# Designing an antibody Fv against a Caudoviricetes HTH DNA-binding domain protein

Target sequence: MSKQTEIDKLKRRIETLVYENKFLKRENDRLVKKNERMRKKEEQRMKKAEEEEKKELAYFIKQQRTSLDLTRAELARSIGVSSSRLLNYEKGEGRLEGMKEVSEKINDFRKGKNKR

Starting Fv, numbered sequentially along each chain: VH: QVQLQQSDAELVKPGASVKISCKASGYTFNYAYFHWVKQKPEQGLEWIGYIFLYNGETKYNEKFKGKATLTADKSSSTAYMQLNSLTSEDSAVYFCKMGANDYWGQGTTLTVSS VL: DIVMTQSQKFMSTSLGNRVSVTCKASQNVDDFLAWFQQKPGQSPKTLIYSASTRNSGVPDRFTGSGSGTDFTLTINNVQSEDLAEYFCQQDYRGRLTFGGGTKLEIK

This is the structural model for those sequences.
């Protein structure tokens, strides 16, 4: 095999590898952007789910208080939270964990009210 | 985000019973109230009752006691309403609505015809 | 039962105008009042809850006011898409009752 034939063969290999590298770089960039979009979409979905849960908990808190025929002060005292926190939770304005805790305390208070 | 999908329209004969479903998708509804509402053409909305998904507690409009029975499946987030002893007066669109007044099902049309 | 009364069954207006839909409860419901919009063949859509809080995605031209027994839904700058029926609903103590509805016509 001549030196020139071997050089020509290597040049074609280089051209092929340059083309493949360019293609793989484009594909990698596409996949990275796709993954970023999927991650952001999931983050937005999780944030929205939290806001929806807070609305449900706020509704639950309001309905339980009025169904028990209690003022906000009376319920707050009974479950060991401040009246201002309870008001915020009834508005859906609070940390999700705090609203869940108050909701469980209301459930426990209600079970105790039914005795046994 | 949250979506309420009701079962398909029903055409039934007088005296029959029907069970309408309402499935919530999206978010898990531990403290969800499922309300059922009746709407007849040219008439207003009537509340039938609710079921509280968390513990199965129900409350009924007195007008619908004995007519409607509310149940739920917590694991699938699905509420059910059974309507008994159907008459032409039960022909209506029935909606489920959820909790915070944010979500309504698409409605289920019930036609009772001989 | 708490009776919700919408005294006007029909209202007619022109684009860009302001309209007010009223709702009266037979007894105090505090702020446990919602407003719904319903278009023909569609399910209701929540506009306002807790008397004055706009639901997510509802234009700010919709405002709710009132407490206790007298409530108002105000629609500013009426748009053609606002052609619908409007209902009030109370949910005090978990029992729902609805107003009779007010149909808004544009012309």
């Amino acid at each position: 095999m001549s030196k020139q034939t071997e050089i020509d063969k290597l040049k074609r290999r280089i051209e092929t590898l340059v083309y493949e590298n360019k293609f793989l770089k484009r594909e990698n960039d596409r996949l990275v952007k796709k993954n970023e979009r999927m991650r952001k979409k999931e983050e937005q979905r999780m944030k929205k789910a939290e806001e929806e849960e807070k609305k449900e908990l706020a509704y639950f808190i309001k309905q339980q208080r009025t169904s028990l025929d209690l003022t906000r002060a009376e319920l707050a005292r009974s479950i060991g939270v401040s009246s201002s926190r309870l008001l915020n939770y009834e508005k859906g304005e609070g940390r999700l964990e705090g609203m869940k805790e108050v909701s469980e305390k209301i459930n426990d208070f209600r079970k105790g009210k039914n005795k046994r | 985000q949250v979506q309420l999908q009701q079962s398909d329209a029903e055409l039934v004969k007088p005296g029959a019973s029907v069970k309408i479903s309402c499935k919530a998708s999206g978010y898990t509804f531990n403290y969800a109230y499922f309300h059922w509402v009746k709407q007849k053409p040219e008439q207003g909305l009537e509340w039938i009752g609710y079921i509280f998904l968390y513990n199965g507690e129900t409350k009924y409009n007195e007008k619908f006691k004995g007519k409607a029975t509310l149940t739920a499946d917590k694991s699938s987030s699905t509420a059910y309403m059974q309507l008994n002893s159907l008459t032409s007066e039960d022909s209506a669109v029935y909606f489920c609505k959820m909790g915070a007044n944010d979500y309504w099902g698409q409605g289920t049309t019930l036609t009772v015809s001989s | 039962d708490i009776v919700m009364t919408q005294s006007q069954k029909f209202m007619s207006t022109s684009l860009g105008n302001r309209v007010s839909v009223t709702c009266k409860a037979s007894q105090n419901v505090d702020d446990f009042l919602a407003w719904f919009q319903q278009k023909p063949g569609q399910s209701p859509k929540t506009l306002i809850y807790s008397a004055s809080t706009r639901n997510s995605g509802v234009p700010d031209r919709f405002t709710g006011s009132g407490s206790g027994t007298d409530f108002t839904l105000t629609i500013n700058n009426v748009q053609s898409e606002d052609l619908a029926e409007y209902f009030c609903q109370q949910d005090y103590r978990g029992r729902l009752t609805f107003g009779g509805g007010t149909k808004l016509e544009i012309k």

All structures and effects on binding here are computed estimates, untested by experiment.

## Step 1

Heavy-chain Tyr27 lies against target Ala49 and hydrogen-bonds to Glu53, while light-chain Tyr92 rests on target Thr66. What follows from glutamate in place of Tyr27 and proline in place of Tyr92?

The result is a predicted loss. Glu27 sits near target Glu52, where like charges probably repel, and Pro92 only grazes target Gln63. The starting design remains the incumbent.

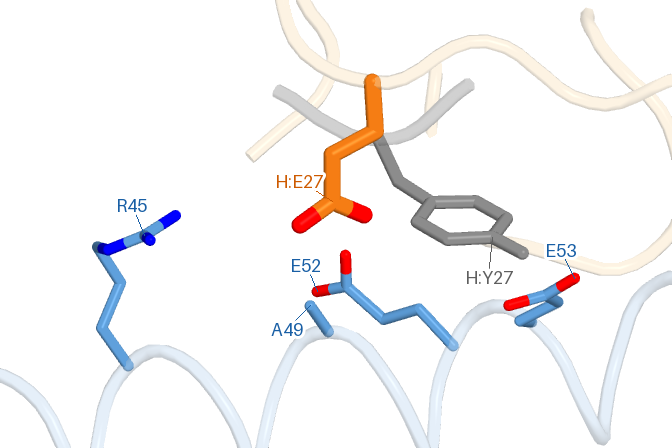
Glutamate (orange) in place of heavy-chain Tyr27 (gray), with target Ala49, Glu52 and Glu53 (blue). Each close-up shows one of several predicted models, with close polar atoms joined by dashes; the text follows the consensus of the predictions, so the two can differ.

## Step 2

Heavy-chain Tyr33 packs against target Tyr59 and Phe60 and hydrogen-bonds to Gln64; heavy-chain Tyr103 hydrogen-bonds to target Glu52. How does arginine in place of each fare?

It is far inferior by the score, and the complex cannot be modeled reliably. A charged side chain may suit the target's aromatic patch poorly.

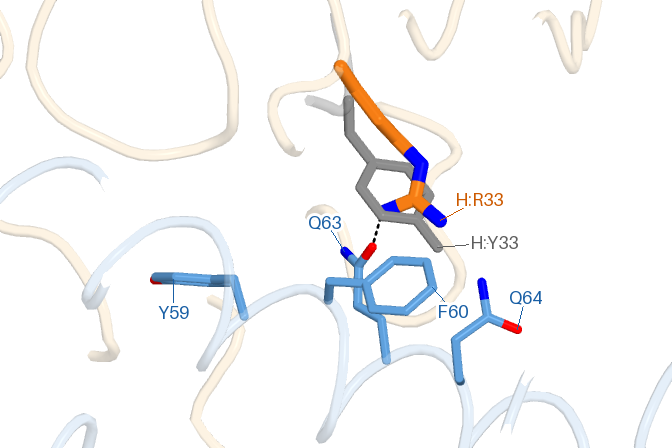
Arginine in place of heavy-chain Tyr33, with target Tyr59, Phe60 and Gln64.

## Step 3

Heavy-chain Tyr54 touches target Asn107, and light-chain Phe32 lies against target Lys62 and Thr66. What about phenylalanine in place of Tyr54 and lysine in place of Phe32?

A large predicted loss follows, with no dependable binding arrangement. Repulsion between the new lysine and target Lys62 is a plausible cause.

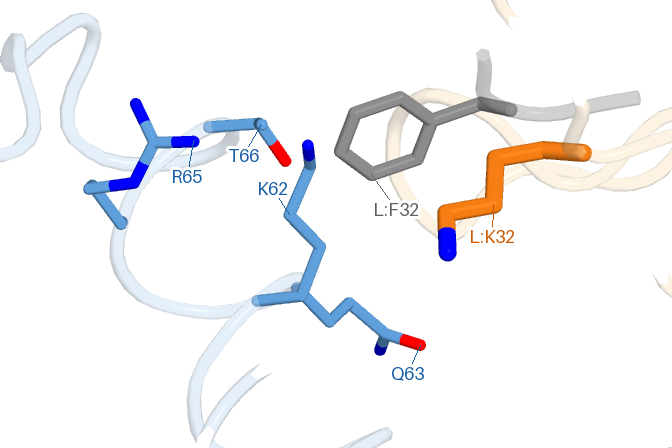
Lysine in place of light-chain Phe32, with target Lys62 and Thr66.

## Step 4

Heavy-chain Phe52 meets target Phe60, and heavy-chain Tyr103 hydrogen-bonds to target Glu52. What happens with isoleucine in place of Phe52 and serine in place of Tyr103?

The pair brings a predicted gain and becomes the incumbent. Ile52 brushes target Gln64, Ser103 makes no lasting contact, and heavy-chain Tyr33 adds packing against target Gln63. Smaller side chains may let the Fv settle differently, but the contacts do not clearly explain the gain.

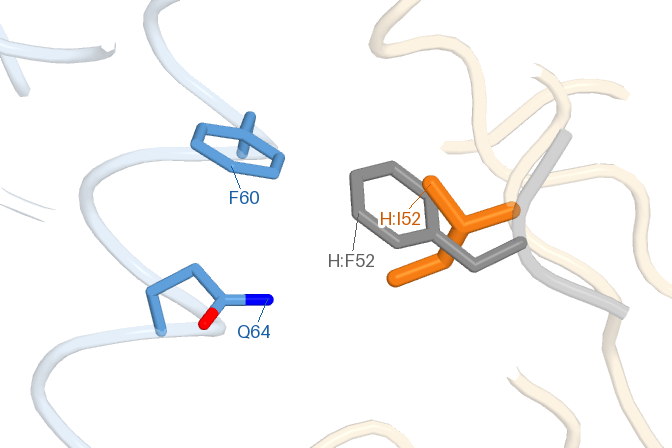
Isoleucine in place of heavy-chain Phe52, with target Phe60 and Gln64.

## Step 5

Light-chain Phe32 contacts target Lys62 and Thr66, and the backbone of light-chain Gly94 hydrogen-bonds to target Gln63. How do tryptophan in place of Phe32 and histidine in place of Gly94 compare?

They are inferior by the score. His94 adds packing on target Gln63 and Ser67, but Trp32 loses Thr66, and the salt bridge from light-chain Asp31 to target Lys62 disappears. The added bulk may displace neighbors.

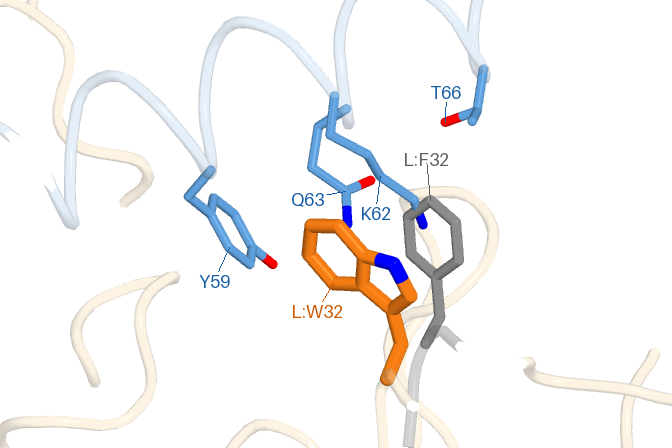
Tryptophan in place of light-chain Phe32, with target Lys62 and Thr66.

## Step 6

Heavy-chain Tyr54 touches target Asn107, and heavy-chain Glu57 forms a salt bridge with target Arg110. What comes of phenylalanine in place of Tyr54 and glutamine in place of Glu57?

This design is superior by the score and takes over as incumbent. Phe54 packs against both Phe60 and Asn107 of the target, while Gln57 hydrogen-bonds to Gln64 and lies along Arg110. Aromatic packing and a neutral hydrogen bond may outweigh the salt bridge. Phe54's presence here also points to the lysine as the likelier problem in step 3.

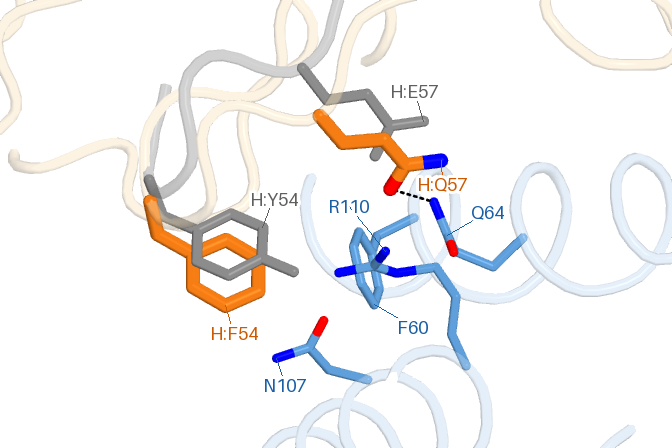
Phenylalanine in place of heavy-chain Tyr54 and glutamine in place of Glu57, with target Phe60, Gln64, Asn107 and Arg110.

## Step 7

Heavy-chain Ala100 now sits against target Glu56 and Tyr59, and heavy-chain Asn101 skims target Glu52 and Lys55. What is the effect of valine in place of Ala100 and lysine in place of Asn101?

The effect is a predicted loss. Val100 keeps Tyr59 but loses Glu56, and Lys101 forms no salt bridge with the nearby glutamates. The space may be tight for a branched residue.

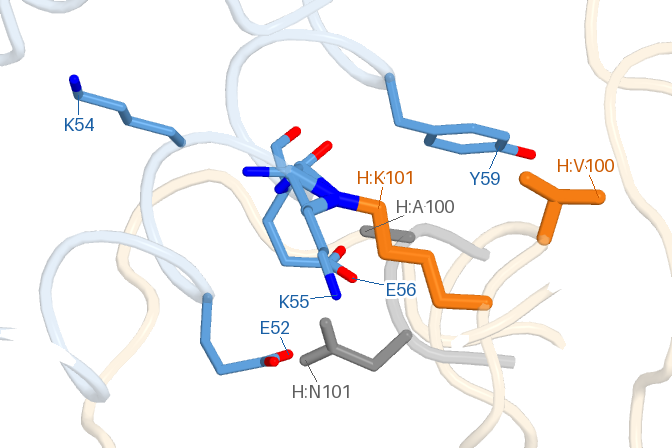
Valine in place of heavy-chain Ala100 and lysine in place of Asn101, with target Glu52, Glu56 and Tyr59.

## Step 8

Light-chain Tyr49, in the framework, grazes target Lys55; light-chain Gly94 bonds through its backbone to target Gln63. What do leucine in place of Tyr49 and serine in place of Gly94 do?

The score is essentially unchanged, so the incumbent stays. Leu49 makes no stable contact, while Ser94 keeps the backbone bond and adds a side-chain bond to Gln63. An extra hydrogen bond may bring little when it merely replaces one to water.

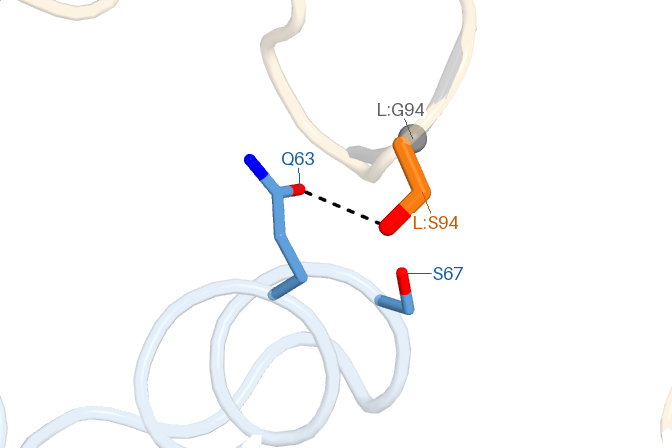
Serine in place of light-chain Gly94, with target Gln63 and Ser67.

## Step 9

Heavy-chain Asn30 and Ala32 both make backbone hydrogen bonds to target Glu56. Where do threonine in place of Asn30 and valine in place of Ala32 leave the design?

It is about level with the incumbent, which is kept. Both bonds vanish and heavy-chain Phe54 loses its packing. However, Val32 rests on Glu56 and the backbone of heavy-chain Gly99 bonds to target Tyr59, perhaps compensating.

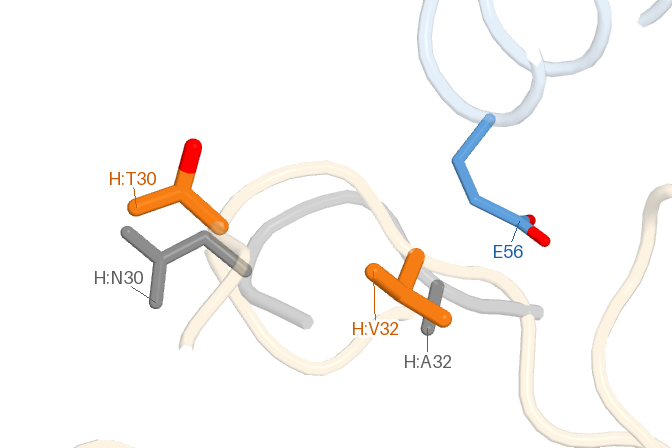
Threonine in place of heavy-chain Asn30 and valine in place of Ala32, with target Glu56.

## Step 10

Heavy-chain Phe54 contacts target Phe60 and Asn107. Light-chain Arg93 touches target Thr66, bonds through its backbone to Ser67 and forms a salt bridge with Asp69. What does tyrosine in place of each yield?

It yields a predicted loss. Tyr54 slips off Phe60, and Tyr93 has only a backbone bond to Thr66. Either the lost packing or the lost charge pair could be responsible.

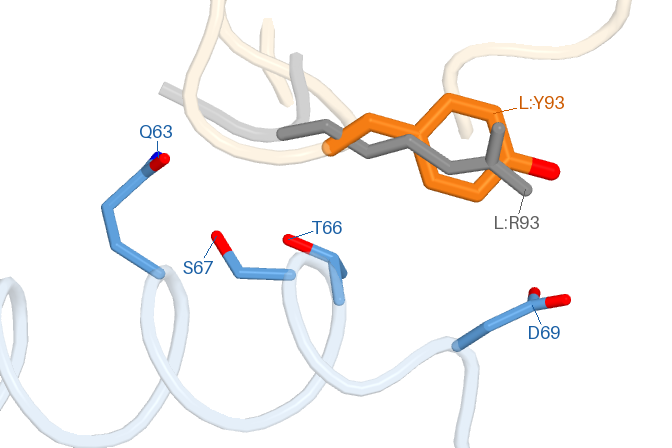
Tyrosine in place of light-chain Arg93, with target Thr66, Ser67 and Asp69.

## Step 11

Heavy-chain Tyr33 engages target Tyr59, Phe60, Gln63 and Gln64, and heavy-chain His35 hydrogen-bonds to that same Tyr59. What about alanine in place of Tyr33 and methionine in place of His35?

The predicted loss is large, and the Fv has no trustworthy placement. Removing the ring and its polar neighbor probably hollows out the center of the interface.

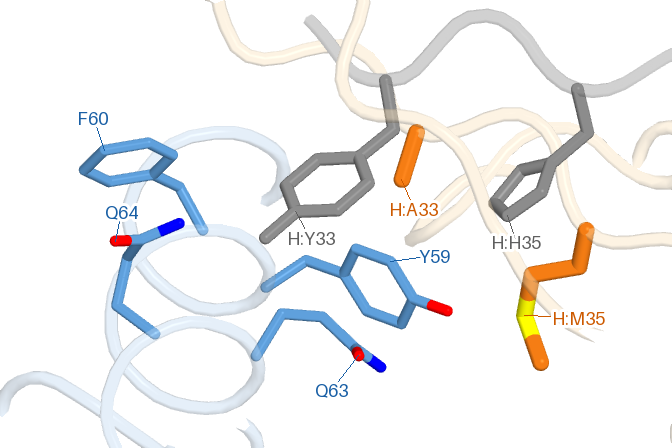
Alanine in place of heavy-chain Tyr33 and methionine in place of His35, with target Tyr59, Phe60 and Gln64.

## Step 12

Heavy-chain Tyr33 spans target Tyr59, Phe60, Gln63 and Gln64; light-chain Phe32 covers target Lys62, Gln63 and Thr66. How do methionine in place of Tyr33 and tyrosine in place of Phe32 fare?

By the score, they are inferior. Met33 loses Phe60 and the bond to Gln64. Tyr32 gains a hydrogen bond to target Arg65, but light-chain Asp31 loses its salt bridge. Methionine probably cannot match a flat ring bearing a hydroxyl.

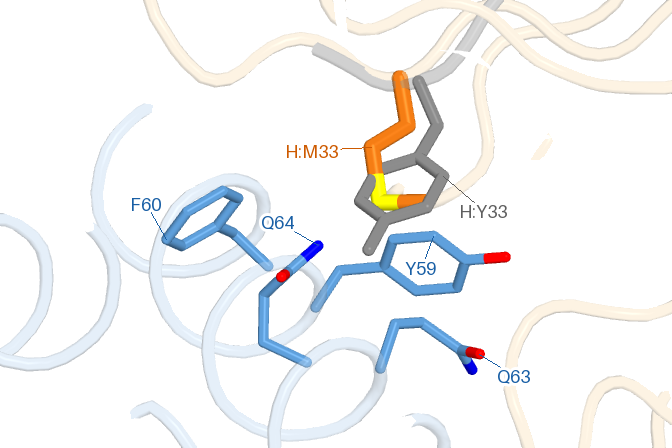
Methionine in place of heavy-chain Tyr33, with target Tyr59, Phe60, Gln63 and Gln64.

## Step 13

Heavy-chain Asn30 and Tyr31 bond through their backbones to target Glu56, and Tyr31 also packs against target Glu56, Leu57, Phe60 and Ser103. What results from lysine in place of Asn30 and glycine in place of Tyr31?

A predicted loss results. Lys30 finds no regular partner, and Gly31 scarcely reaches Phe60. Since step 9 tolerates a mutation of Asn30, the missing ring is the likelier cause.

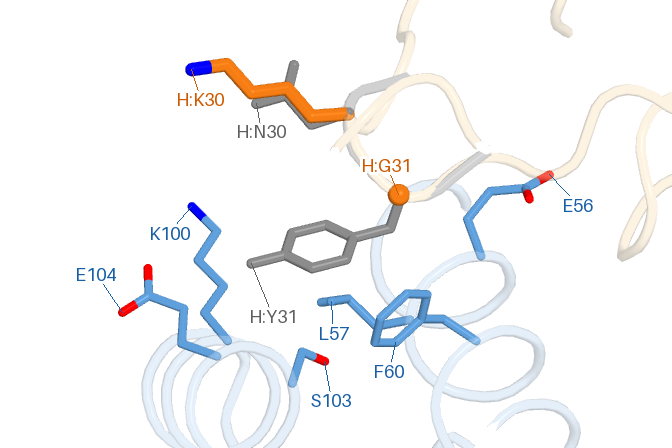
Lysine in place of heavy-chain Asn30 and glycine in place of Tyr31, with target Glu56, Leu57 and Phe60.

## Step 14

Light-chain Asp31 forms a salt bridge with target Lys62, and light-chain Phe32 covers target Lys62, Gln63 and Thr66. What happens with serine in place of Asp31 and isoleucine in place of Phe32?

The variant is inferior by the score. Ser31 disengages, and Ile32 touches only Lys62. The salt bridge, also lost in steps 5 and 12, may matter here.

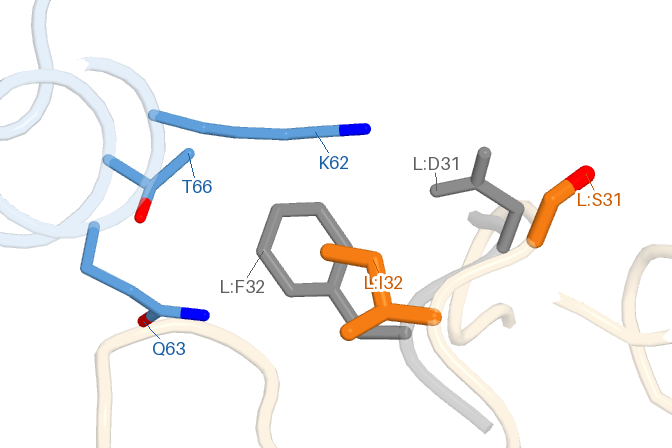
Serine in place of light-chain Asp31 and isoleucine in place of Phe32, with target Lys62, Gln63 and Thr66.

## Step 15

Heavy-chain Tyr33 meets target Tyr59, Phe60, Gln63 and Gln64, whereas light-chain Tyr49 just brushes target Lys55. How do aspartate in place of Tyr33 and asparagine in place of Tyr49 compare?

They bring a large predicted loss. Asp33 retains only Tyr59, Asn49 has no consistent contact, and the light-chain Asp31 salt bridge breaks. Burying a charge against aromatic rings is probably the main cost.

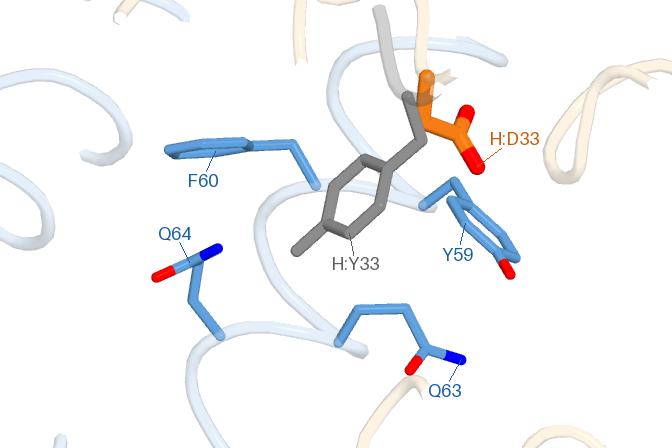
Aspartate in place of heavy-chain Tyr33, with target Tyr59, Phe60 and Gln64.

## Step 16

Heavy-chain Tyr27 now rests on target Glu52, and light-chain Gly94 makes its backbone bond to target Gln63. What comes of lysine in place of Tyr27 and asparagine in place of Gly94?

The incumbent is superior by the score. Lys27 only skims Glu52. Asn94 hydrogen-bonds to target Tyr59 and Gln63, but heavy-chain His35 loses its bond to Tyr59, suggesting that the two compete.

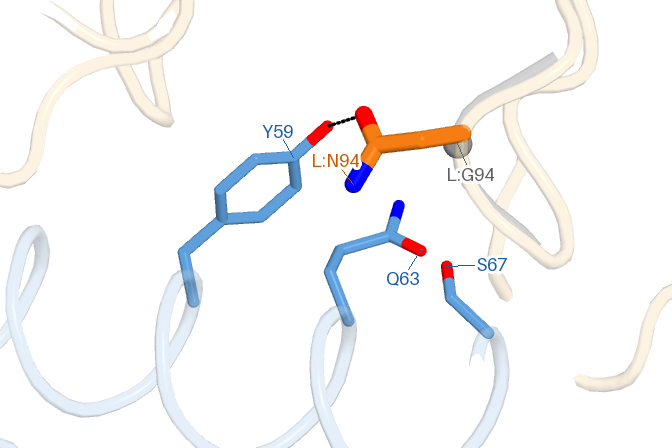
Asparagine in place of light-chain Gly94, with target Tyr59 and Gln63.

## Step 17

Heavy-chain Tyr33 packs on target Tyr59, Phe60 and Gln63 and bonds to Gln64; heavy-chain Asn55 hydrogen-bonds to target Asn107. What follows from leucine in place of Tyr33 and threonine in place of Asn55?

The outcome is a predicted loss. Leu33 keeps the aromatic partners but neither glutamine, Thr55 gives up the hydrogen bond, and heavy-chain Phe54 loses its packing. Hydrophobic contact alone seems insufficient.

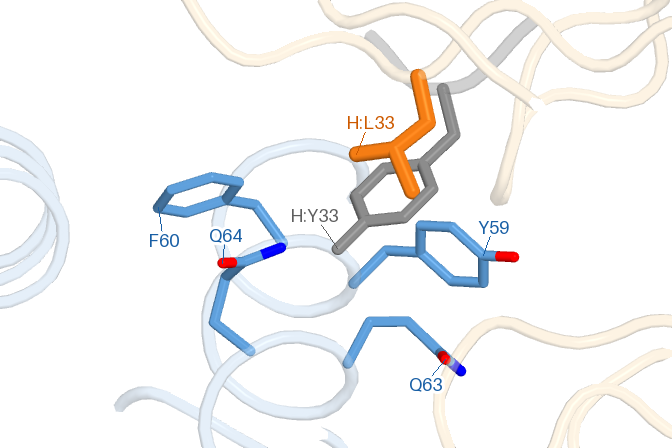
Leucine in place of heavy-chain Tyr33, with target Tyr59, Phe60, Gln63 and Gln64.

## Step 18

Heavy-chain Asn101 skims target Glu52 and Lys55, and light-chain Phe32 covers target Lys62, Gln63 and Thr66. What do leucine in place of Asn101 and serine in place of Phe32 do?

They make no appreciable predicted difference, and the incumbent stands. Leu101 packs against target Lys55 and Glu56, while Ser32 hardly reaches Lys62. The new packing may offset the old, or the ring may be dispensable.

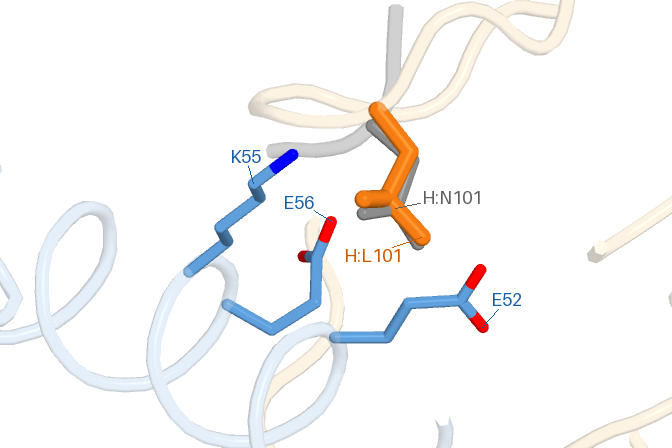
Leucine in place of heavy-chain Asn101, with target Glu52, Lys55 and Glu56.

## The final design

The best design comes from step 6 and carries four heavy-chain mutations: Ile52, Phe54, Gln57 and Ser103. It shows a large predicted gain over the start, with moderate confidence in the modeled interface.

Final sequence: VH: QVQLQQSDAELVKPGASVKISCKASGYTFNYAYFHWVKQKPEQGLEWIGYIILFNGQTKYNEKFKGKATLTADKSSSTAYMQLNSLTSEDSAVYFCKMGANDSWGQGTTLTVSS VL: DIVMTQSQKFMSTSLGNRVSVTCKASQNVDDFLAWFQQKPGQSPKTLIYSASTRNSGVPDRFTGSGSGTDFTLTINNVQSEDLAEYFCQQDYRGRLTFGGGTKLEIK

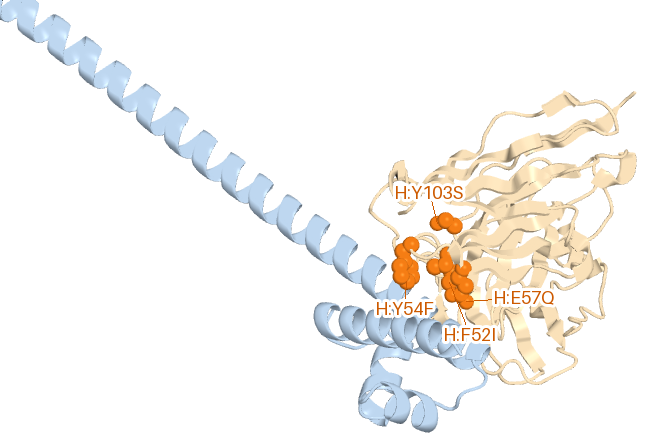
The final complex, with the target pale blue, the binder pale orange and the mutated side chains as orange spheres.

## What this target wants

Every step pairs two mutations, so preferences at single positions are inferences. The predictions favor aromatic rings against the helical face around target Tyr59 and Phe60. Heavy-chain Tyr33 is central, offering both packing and a hydroxyl for target Gln64; every variant lacking it shows a predicted loss, largest with charged residues or alanine. Heavy-chain Tyr31 covers target Leu57 and Phe60, His35 bonds to Tyr59, and a small Ala100 fits alongside.

Nearby, the predictions favor heavy-chain Ile52 with Ser103, and Phe54 with a neutral Gln57, while Asn55 bonds to target Asn107. On the light chain, they favor complementary charges, Asp31 for target Lys62 and Arg93 for target Asp69, with glycine or serine at position 94 beside target Gln63.

They disfavor charge at heavy-chain positions 27 and 33, lysine or extra bulk at light-chain position 32, and new contacts that come at the expense of established ones.